# Nanobody design against the Palpitomonas bilix RNA polymerase Rpb7-like N-terminal domain-containing protein

Target sequence: MFFVVKIRRSFVVPPKELHESLDQFIEEKLRSEVEGTCSARYGYILAMVEFEKNGPGKYQQGTGNIEYSITYEALVFRPFKGEVVDCVVENVTPMGFHGSVGPLRLFVNMEAADFDFNPTLKTYSSIDGVEIKKGSEVRVRLFGLNFSKDGYSAVASMTDDFLGVMTSG

Starting nanobody, numbered sequentially like the target: EVQLVESGGGVVQPGGSLRLSCVASRINFRLAIMAWYRQTPGNQRDWLATIIPGGYTVYADSVKGRFTVSRDNAKNTVYLQMNSLRPEDTALYYCRDLKDGYWGQGTLVTVSS

Predicted starting complex, target first:
């Protein structure tokens, strides 16, 4: 679910930034551009760990800019189909509940579950006294994932053994 | 205006422990992805640990097993428990709100015999 990956990209530096603080400028600008972004290919970038310039750069005639090839290491959040995750319930509806794991938003269908929905309290309750409400921690398995630049979503289930509402340790 | 205030730094002997705190104000802390970095003179800031909403934590290999990140949403505070400290851990330690890109001012940790 969490990975360190190497990502290669170009980075254009204007002439006024070509001074002894160049690496600080690149670091600040690159971090601001990549951290907290969604990538369908790499995942959600949690942190830029480090970067390096791949050579001296390429002068651009007409502007005076220098184009660098940059390689940076990033910590990414990338969930996979079949993973078991612990989510926090954010919203409860008659069809089921919505939960989250960091930037991942997920839905669990409760229509076939042995839980009763209370529309006034916005809770699910089982005959065994187990309750699901906003703020509950639920262990689920992911079985459908959609990744885009705009966000990550999933469908999940709590019906398998060892899944469901988590007891406090 | 957003503020992140680190504290808990100081001088400690090798093998000792310190607990750093970072108090956040004027952010939605419950949804914040918080991280710790450190910096030595002449080097880039090194990522150490990240904690995301829901209690998931990830550590750099250099500190895994010795450092523990945690959060208290009621106090808008993220912690870094540092155990088995080494002279190499001497640095300025920063917390960060990852989503909005805010940094604290840092707290100095010195590990010396």
């Amino acid at each position: 679910m969490f990975f360190v990956v190497k990502i290669r990209r170009s980075f254009v530096v204007p002439p006024k930034e070509l001074h002894e603080s160049l690496d600080q400028f690149i670091e600040e600008k690159l971090r601001s551009e990549v951290e907290g972004t969604c990538s369908a290919r790499y995942g959600y970038i949690l942190a830029m760990v480090e970067f390096e310039k791949n050579g001296p750069g390429k002068y651009q005639q007409g502007t005076g800019n220098i184009e660098y090839s940059i390689t940076y290491e990033a910590l990414v959040f990338r969930p996979f189909k079949g993973e078991v995750v612990d989510c926090v319930v954010e919203n409860v509806t008659p069809m089921g509940f919505h939960g989250s794991v960091g930037p991942l938003r997920l839905f669990v269908n409760m229509e076939a579950a042995d839980f009763d929905f209370n529309p006034t309290l916005k809770t699910y309750s089982s005959i065994d006294g187990v309750e699901i409400k906003k703020g509950s921690e639920v262990r689920v398995r992911l079985f459908g994932l959609n990744f885009s630049k705009d966000g990550y979503s999933a469908v999940a289930s709590m019906t398998d053994d060892f899944l469901g509402v988590m007891t406090s340790g | 205006e957003v503020q992140l205030v680190e504290s808990g730094g100081g001088v400690v002997q090798p093998g000792g422990s310190l607990r750093l705190s970072c108090v956040a104000s004027r952010i939605n802390f419950r949804l914040a992805i918080m991280a710790w970095y450190r910096q030595t003179p002449g080097n880039q800031r090194d990522w150490l640990a990240t904690i995301i909403p829901g209690g998931y934590t990830v550590y750099a290999d250099s500190v895994k097993g010795r450092f523990t990140v945690s959060r208290d949403n009621a106090k808008n505070t993220v912690y870094l428990q540092m155990n088995s400290l080494r002279p190499e851990d001497t640095a300025l330690y920063y917390c960060r709100d990852l989503k909005d890109g805010y940094w604290g001012q840092g707290t100095l940790v010195t590990v010396s015999s």

All structures and binding effects described here are computed, not measured.

## Round 1: Tyr56Ile and Val58Phe

Tyr56Ile and Val58Phe, both in the binder's CDR2, leave predicted affinity about level, so the starting design remains the running best. Tyr56 lies against target Met1, Phe2, Asp86 and Val101 and hydrogen-bonds to the Asp86 backbone, whereas isoleucine finds no lasting partner. Phe58 keeps valine's contacts with target Phe2 and Leu75 and adds Val4. The pose also moves, bringing CDR1 against target Val88 and Glu137 but breaking binder Tyr37's hydrogen bond to target Glu35. Gains and losses may cancel.

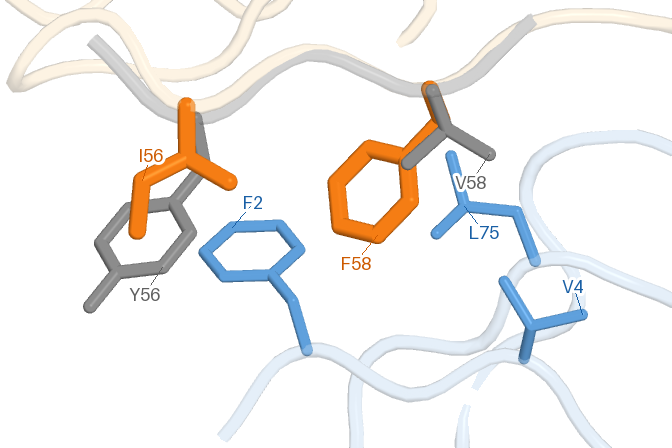
Tyr56Ile and Val58Phe near target Phe2, Val4 and Leu75, with the old binder overlaid on the new pose, old side chains gray, new ones orange and target residues blue. Dashes in these pictures mark polar contacts in a single prediction; the text counts only contacts that most of the models share.

## Round 2: Tyr56Ile and Leu98Ile

Pairing Tyr56Ile with Leu98Ile in CDR3 is predicted to diminish binding, and both are dropped. The variant cannot be placed reliably, so its contacts are unknown. It gives up the hydroxyl and ring of Tyr56 and reshapes the side chain that meets target Leu46; either could matter.

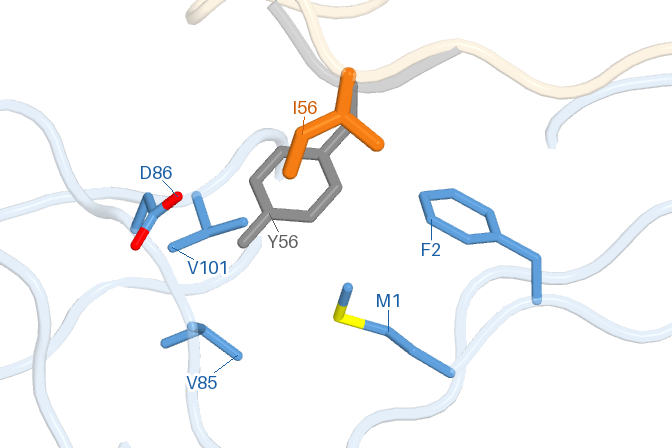
Tyr56Ile, superimposed on the earlier pose, beside target Met1, Phe2, Asp86 and Val101.

## Round 3: Gly54Asp and Leu98Arg

With Gly54Asp in CDR2 and Leu98Arg, predicted affinity falls sharply, and the starting design stays. No dependable pose emerges. Binder Gly54 grazes target Val88 and Leu98 rests on target Leu46, so both replacements put charge beside hydrophobic side chains, where shedding water may be costly.

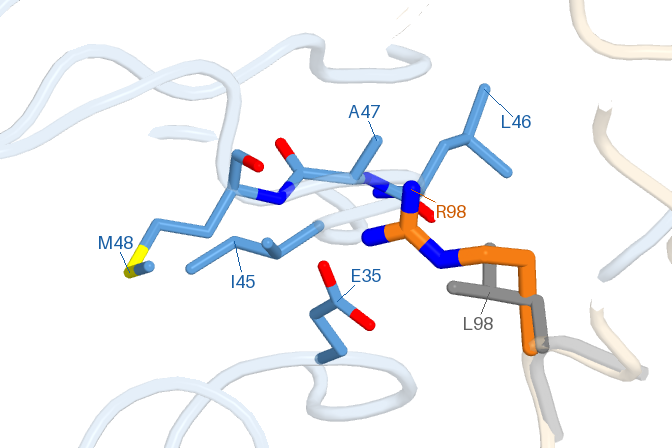
Leu98Arg, overlaid on the earlier pose, near target Glu35, Leu46 and Ala47.

## Round 4: Ile52Leu and Pro53Thr

The CDR2 replacements Ile52Leu and Pro53Thr give a much better predicted binder, which becomes the running best. Ile52 meets target Phe2, while leucine, branching farther from the backbone, also reaches Phe77 and Gly102. Pro53 only brushes target Gly102, but threonine hydrogen-bonds to its backbone. Broader hydrophobic contact and a new polar anchor may both contribute, though their shares cannot be separated.

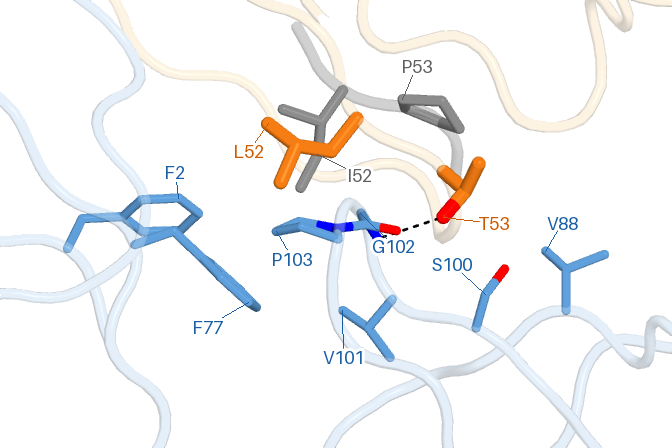
Ile52Leu and Pro53Thr with target Phe2, Phe77, Gly102 and Pro103.

## Round 5: Leu98Val

Leu98Val alone is predicted to boost binding and is carried forward. In the running best, Leu98 touches target Glu35, Gly36 and Leu46; valine retains only Leu46. Elsewhere, binder Ile33 gains contact with target Leu46, Tyr56 with target Asp86, and Trp103 with target Arg31. The shorter side chain may let the surrounding surface settle more closely.

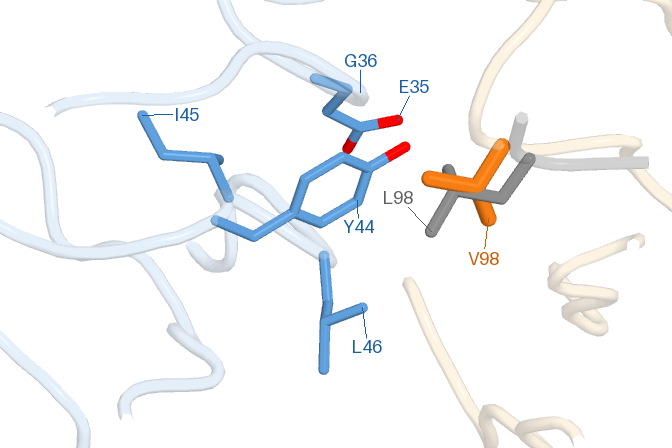
Leu98Val beside target Glu35, Gly36 and Leu46.

## Round 6: Gly54Arg and Arg96Glu

Predicted affinity falls steeply with Gly54Arg and the CDR3 replacement Arg96Glu, and neither is kept. The variant's placement is uncertain. Binder Arg96 touches target Arg31 and forms a salt bridge with Glu35, which glutamate would be expected to repel. Arginine at 54 also adds bulk where glycine skims target Asp86 and Val88.

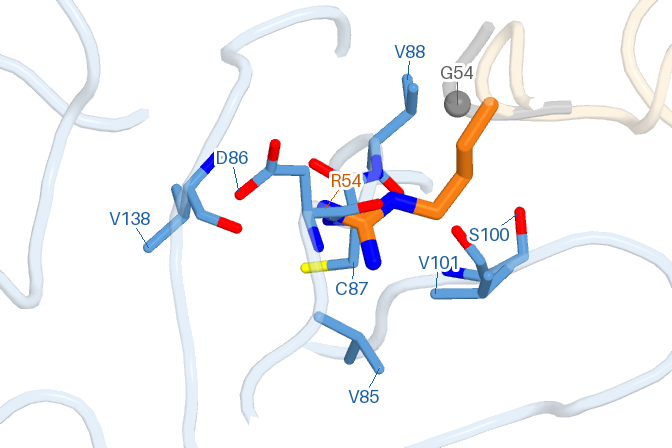
Gly54Arg, placed on the earlier pose, near target Asp86, Val88 and Val101.

## Round 7: Leu52Thr and Thr53Pro

Leu52Thr with Thr53Pro makes a far poorer predicted binder, leaving the running best unchanged. There is no trustworthy pose to inspect. Leu52 now contacts target Phe2, Leu46, Phe77 and Gly102, a largely hydrophobic patch that a small polar threonine probably covers poorly. Restoring proline at 53 also removes the hydroxyl available to bond with the Gly102 backbone.

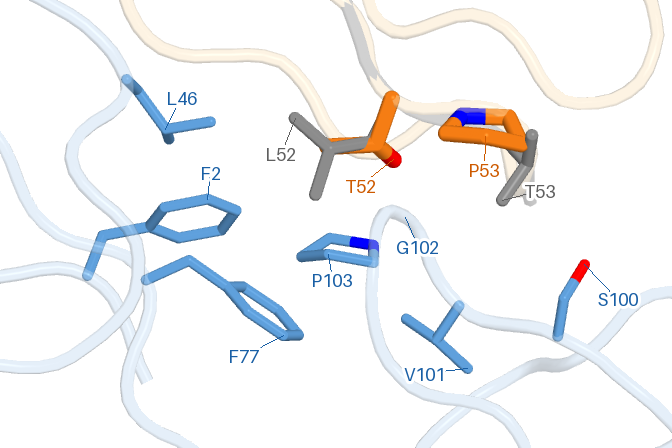
Leu52Thr and Thr53Pro, superimposed on the earlier pose, with target Phe2, Leu46, Phe77 and Gly102.

## Round 8: Arg30Ala and Lys99Leu

Together, Arg30Ala in CDR1 and Lys99Leu in CDR3 are predicted to diminish binding greatly and are set aside. Arg30 forms a salt bridge with target Glu90, although it also sits near the like-charged Lys134; alanine holds no persistent contact. Leu99 rests on target Gly36, where lysine only grazes Gly36 and Tyr44, and binder Ile33 loses Tyr44. The lost CDR1 contact is a plausible cause, but it is not tested alone.

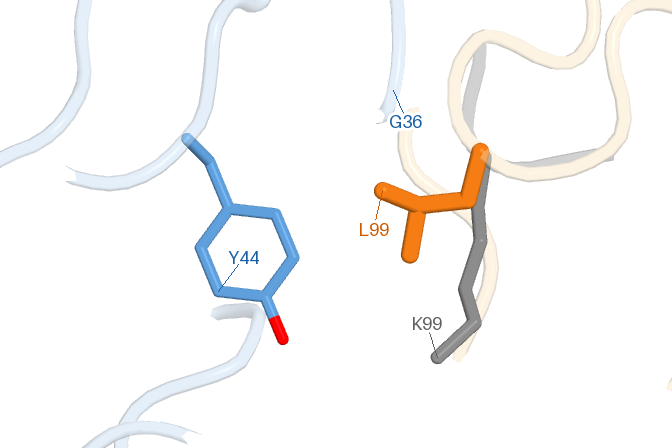
Lys99Leu next to target Gly36 and Tyr44.

## Round 9: Leu52Phe and Arg96Glu

Combining Leu52Phe with Arg96Glu makes predicted affinity fall heavily, so the running best stands. The model offers no reliable arrangement. Phenylalanine might crowd leucine's place among target Phe2, Leu46 and Phe77, but the charge reversal facing target Glu35, shared with round 6, could account for the loss by itself.

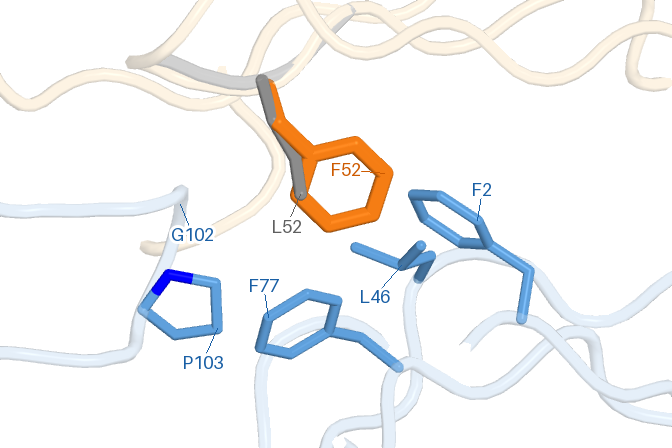
Leu52Phe, overlaid on the earlier pose, among target Phe2, Leu46, Phe77 and Gly102.

## Round 10: Leu31Gly and Arg96Leu

The variant with Leu31Gly in CDR1 and Arg96Leu is a much poorer predicted binder and is discarded. Its pose is unresolved. Leu31 only lightly touches target Glu90 and Ser100, though glycine could loosen the loop. Leucine at 96 cannot form the salt bridge to target Glu35, and every variant lacking Arg96 fares badly, which suggests that this pairing matters.

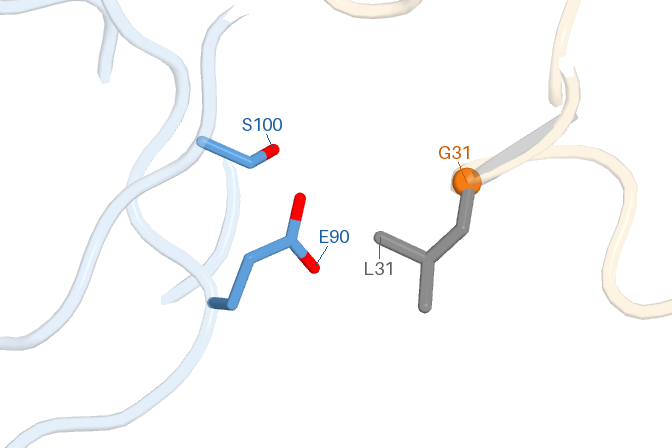
Leu31Gly, set on the earlier pose, near target Glu90 and Ser100.

## Round 11: Thr50Trp and Leu52Val

Thr50Trp and Leu52Val, both in CDR2, are predicted to diminish binding severely and are not retained. No convincing placement is found. Thr50 just reaches target Leu46, and there may be too little room for tryptophan. Valine shortens the side chain that spans target Phe2, Leu46, Phe77 and Gly102, possibly leaving a gap.

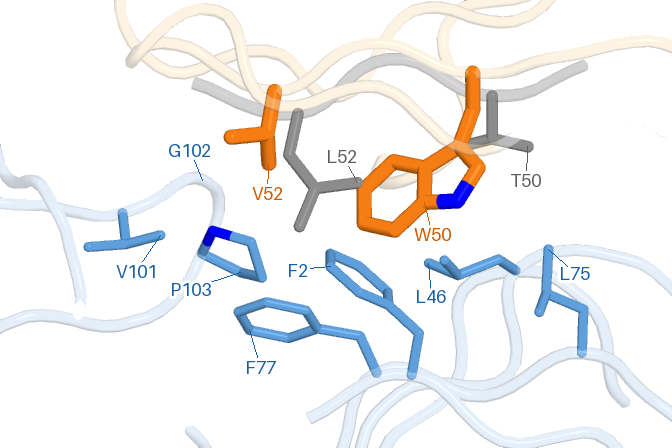
Leu52Val and Thr50Trp with target Phe2, Leu46, Leu75 and Phe77.

## Round 12: Thr53Gly and Val58Met

Predicted affinity falls with Thr53Gly and Val58Met, and the running best is unchanged. Glycine loses threonine's hydrogen bond to the backbone of target Gly102 and makes only glancing contact with Val88 and Gly102. Methionine meets target Phe2 and Leu75 just as valine does, so the missing bond is the likelier explanation.

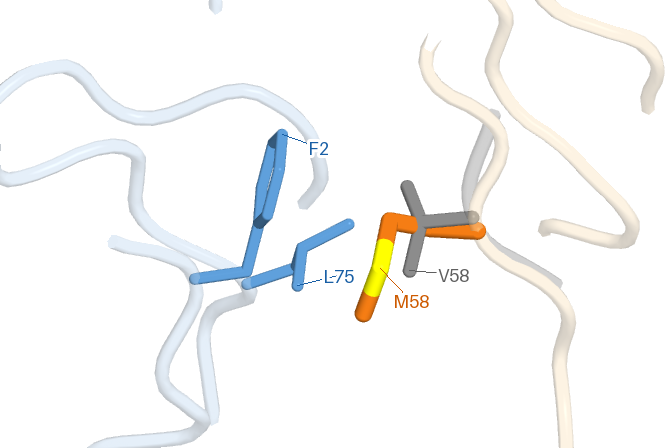
Val58Met against target Phe2 and Leu75.

## Round 13: Thr53Ile and Lys99Gln

Thr53Ile with Lys99Gln yields a poorer predicted binder, so neither goes forward. Isoleucine lies against target Val88 and Gly102 but has no hydroxyl for the backbone hydrogen bond. Gln99 stays peripheral, brushing target Tyr44, and binder Arg45 gains a backbone hydrogen bond to target Glu27. Read with round 12, this suggests that hydrophobic contact at 53 does not substitute for threonine's polar one.

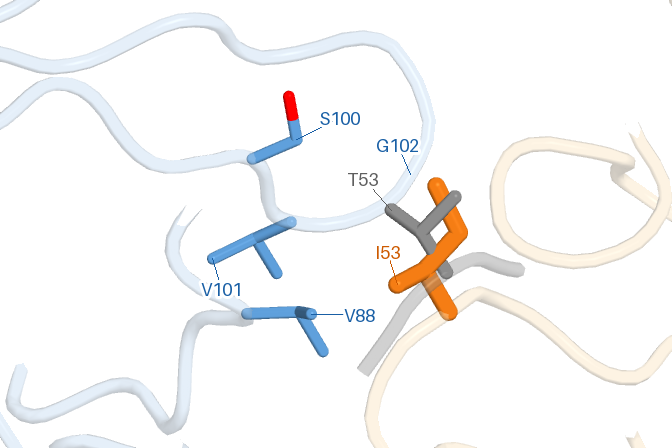
Thr53Ile near target Val88, Ser100 and Gly102.

## Round 14: Arg30Tyr and Val58Trp

Predicted affinity rises with Arg30Tyr and Val58Trp, and this variant becomes the running best. Tyr30 gives up the salt bridge to target Glu90 but avoids the like-charge pairing with Lys134. It lies against Val88, Glu90 and Lys134, with a backbone hydrogen bond to target Ser100. Trp58 keeps target Phe2 and Leu75 and extends to Leu46.

Nearby, binder Leu31 gains target Arg105 and Leu52 trades Phe77 for Pro103. Binder Ile33 loses Tyr44, Trp47 loses Leu75, and Asp46 comes near the like-charged target Glu27. The wider coverage of the aromatic rings probably outweighs these costs, although neither replacement can be credited alone.

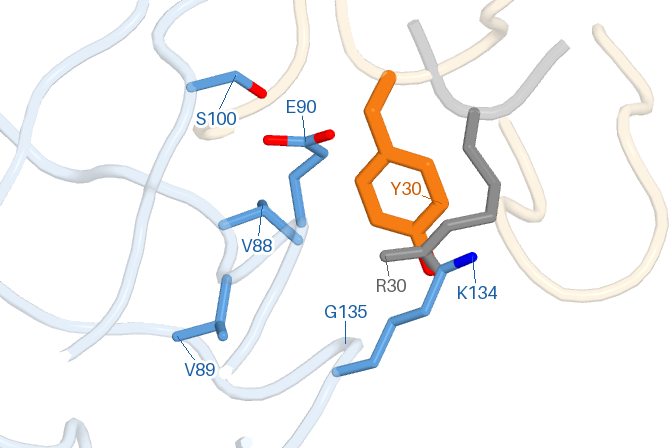
Arg30Tyr with target Val88, Glu90, Ser100 and Lys134.

## Round 15: Tyr30Ser and Leu31Asp

The CDR1 pair Tyr30Ser and Leu31Asp is predicted to diminish binding substantially and is rejected. Serine hydrogen-bonds to target Glu90 but gives up tyrosine's broad contact. Asp31 keeps leucine's contact with target Arg105 and adds a salt bridge, yet brings negative charge close to Glu90. Binder Leu52 also loses target Gly102 and Pro103, while Tyr37 gains a hydrogen bond to target Arg31. The new polar bonds apparently do not make up for the lost packing and the repulsion.

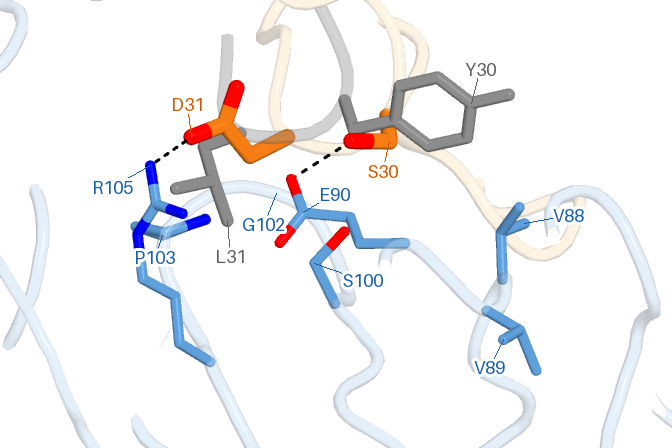
Tyr30Ser and Leu31Asp near target Val88, Glu90, Ser100 and Arg105.

## Round 16: Val98Lys

On its own, Val98Lys makes a far poorer predicted binder, and valine stays. In the running best, Val98 touches target Glu35. Lysine keeps that contact, adds a salt bridge to it and hydrogen-bonds to the backbone of target Leu46. These seemingly favorable contacts do not explain the result. Burying a long, charged side chain beside binder Arg96 may be costly, which would also fit the arginine variant in round 3.

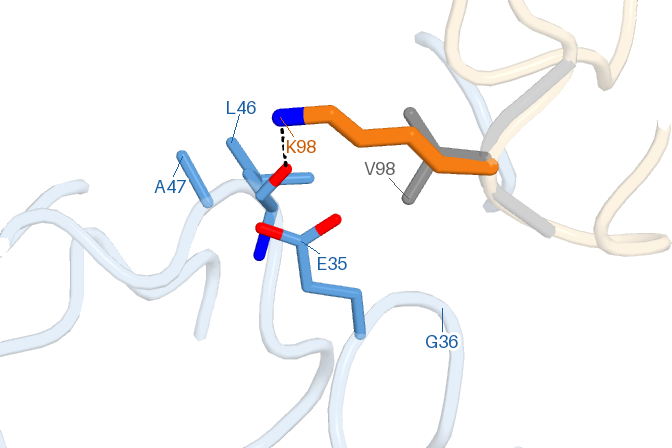
Val98Lys with target Glu35, Gly36, Leu46 and Ala47.

## The final design

The best design overall comes from round 14 and carries Arg30Tyr, Ile52Leu, Pro53Thr, Val58Trp and Leu98Val. It is a much better predicted binder than the starting nanobody, and its interface is modelled with confidence.

Final sequence: EVQLVESGGGVVQPGGSLRLSCVASRINFYLAIMAWYRQTPGNQRDWLATILTGGYTWYADSVKGRFTVSRDNAKNTVYLQMNSLRPEDTALYYCRDVKDGYWGQGTLVTVSS

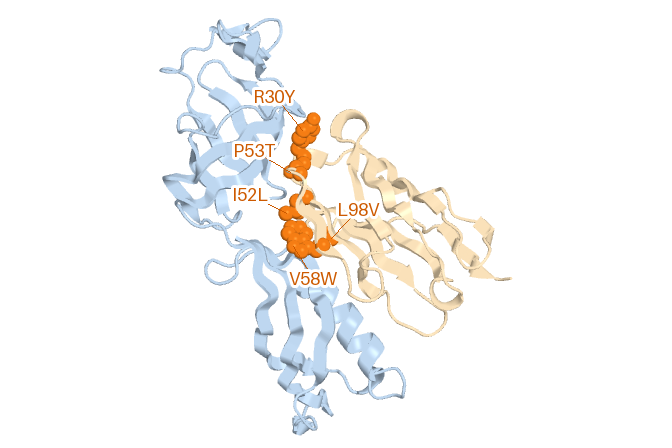
The whole final complex, with the target pale blue, the binder pale orange and side chains that differ from the start as orange spheres.

## What this target wants from a binder

The predictions favor hydrophobic coverage of target Phe2, Leu46 and Leu75, supplied by binder Leu52 and Trp58 and flanked by Ile33 and Trp47. Beside this patch, they favor side chains that hydrogen-bond to the target backbone: Thr53 to Gly102 and Tyr56 to Asp86. At binder position 30, they favor a large side chain, with tyrosine spanning target Val88, Glu90 and Lys134.

Around target Glu35, the preferred arrangement is a salt bridge from binder Arg96, a hydrogen bond from framework Tyr37 and a small hydrophobic valine at 98. Framework Gln44 adds a hydrogen bond to target Glu27.

The predictions disfavor lysine at 98, even with its extra salt bridge. They also argue against small residues at 30, aspartate or glycine at 31, tryptophan at 50, charge at 54, and replacing Leu52, Thr53 or Arg96. These further cautions rest on paired replacements, so each is less certain individually.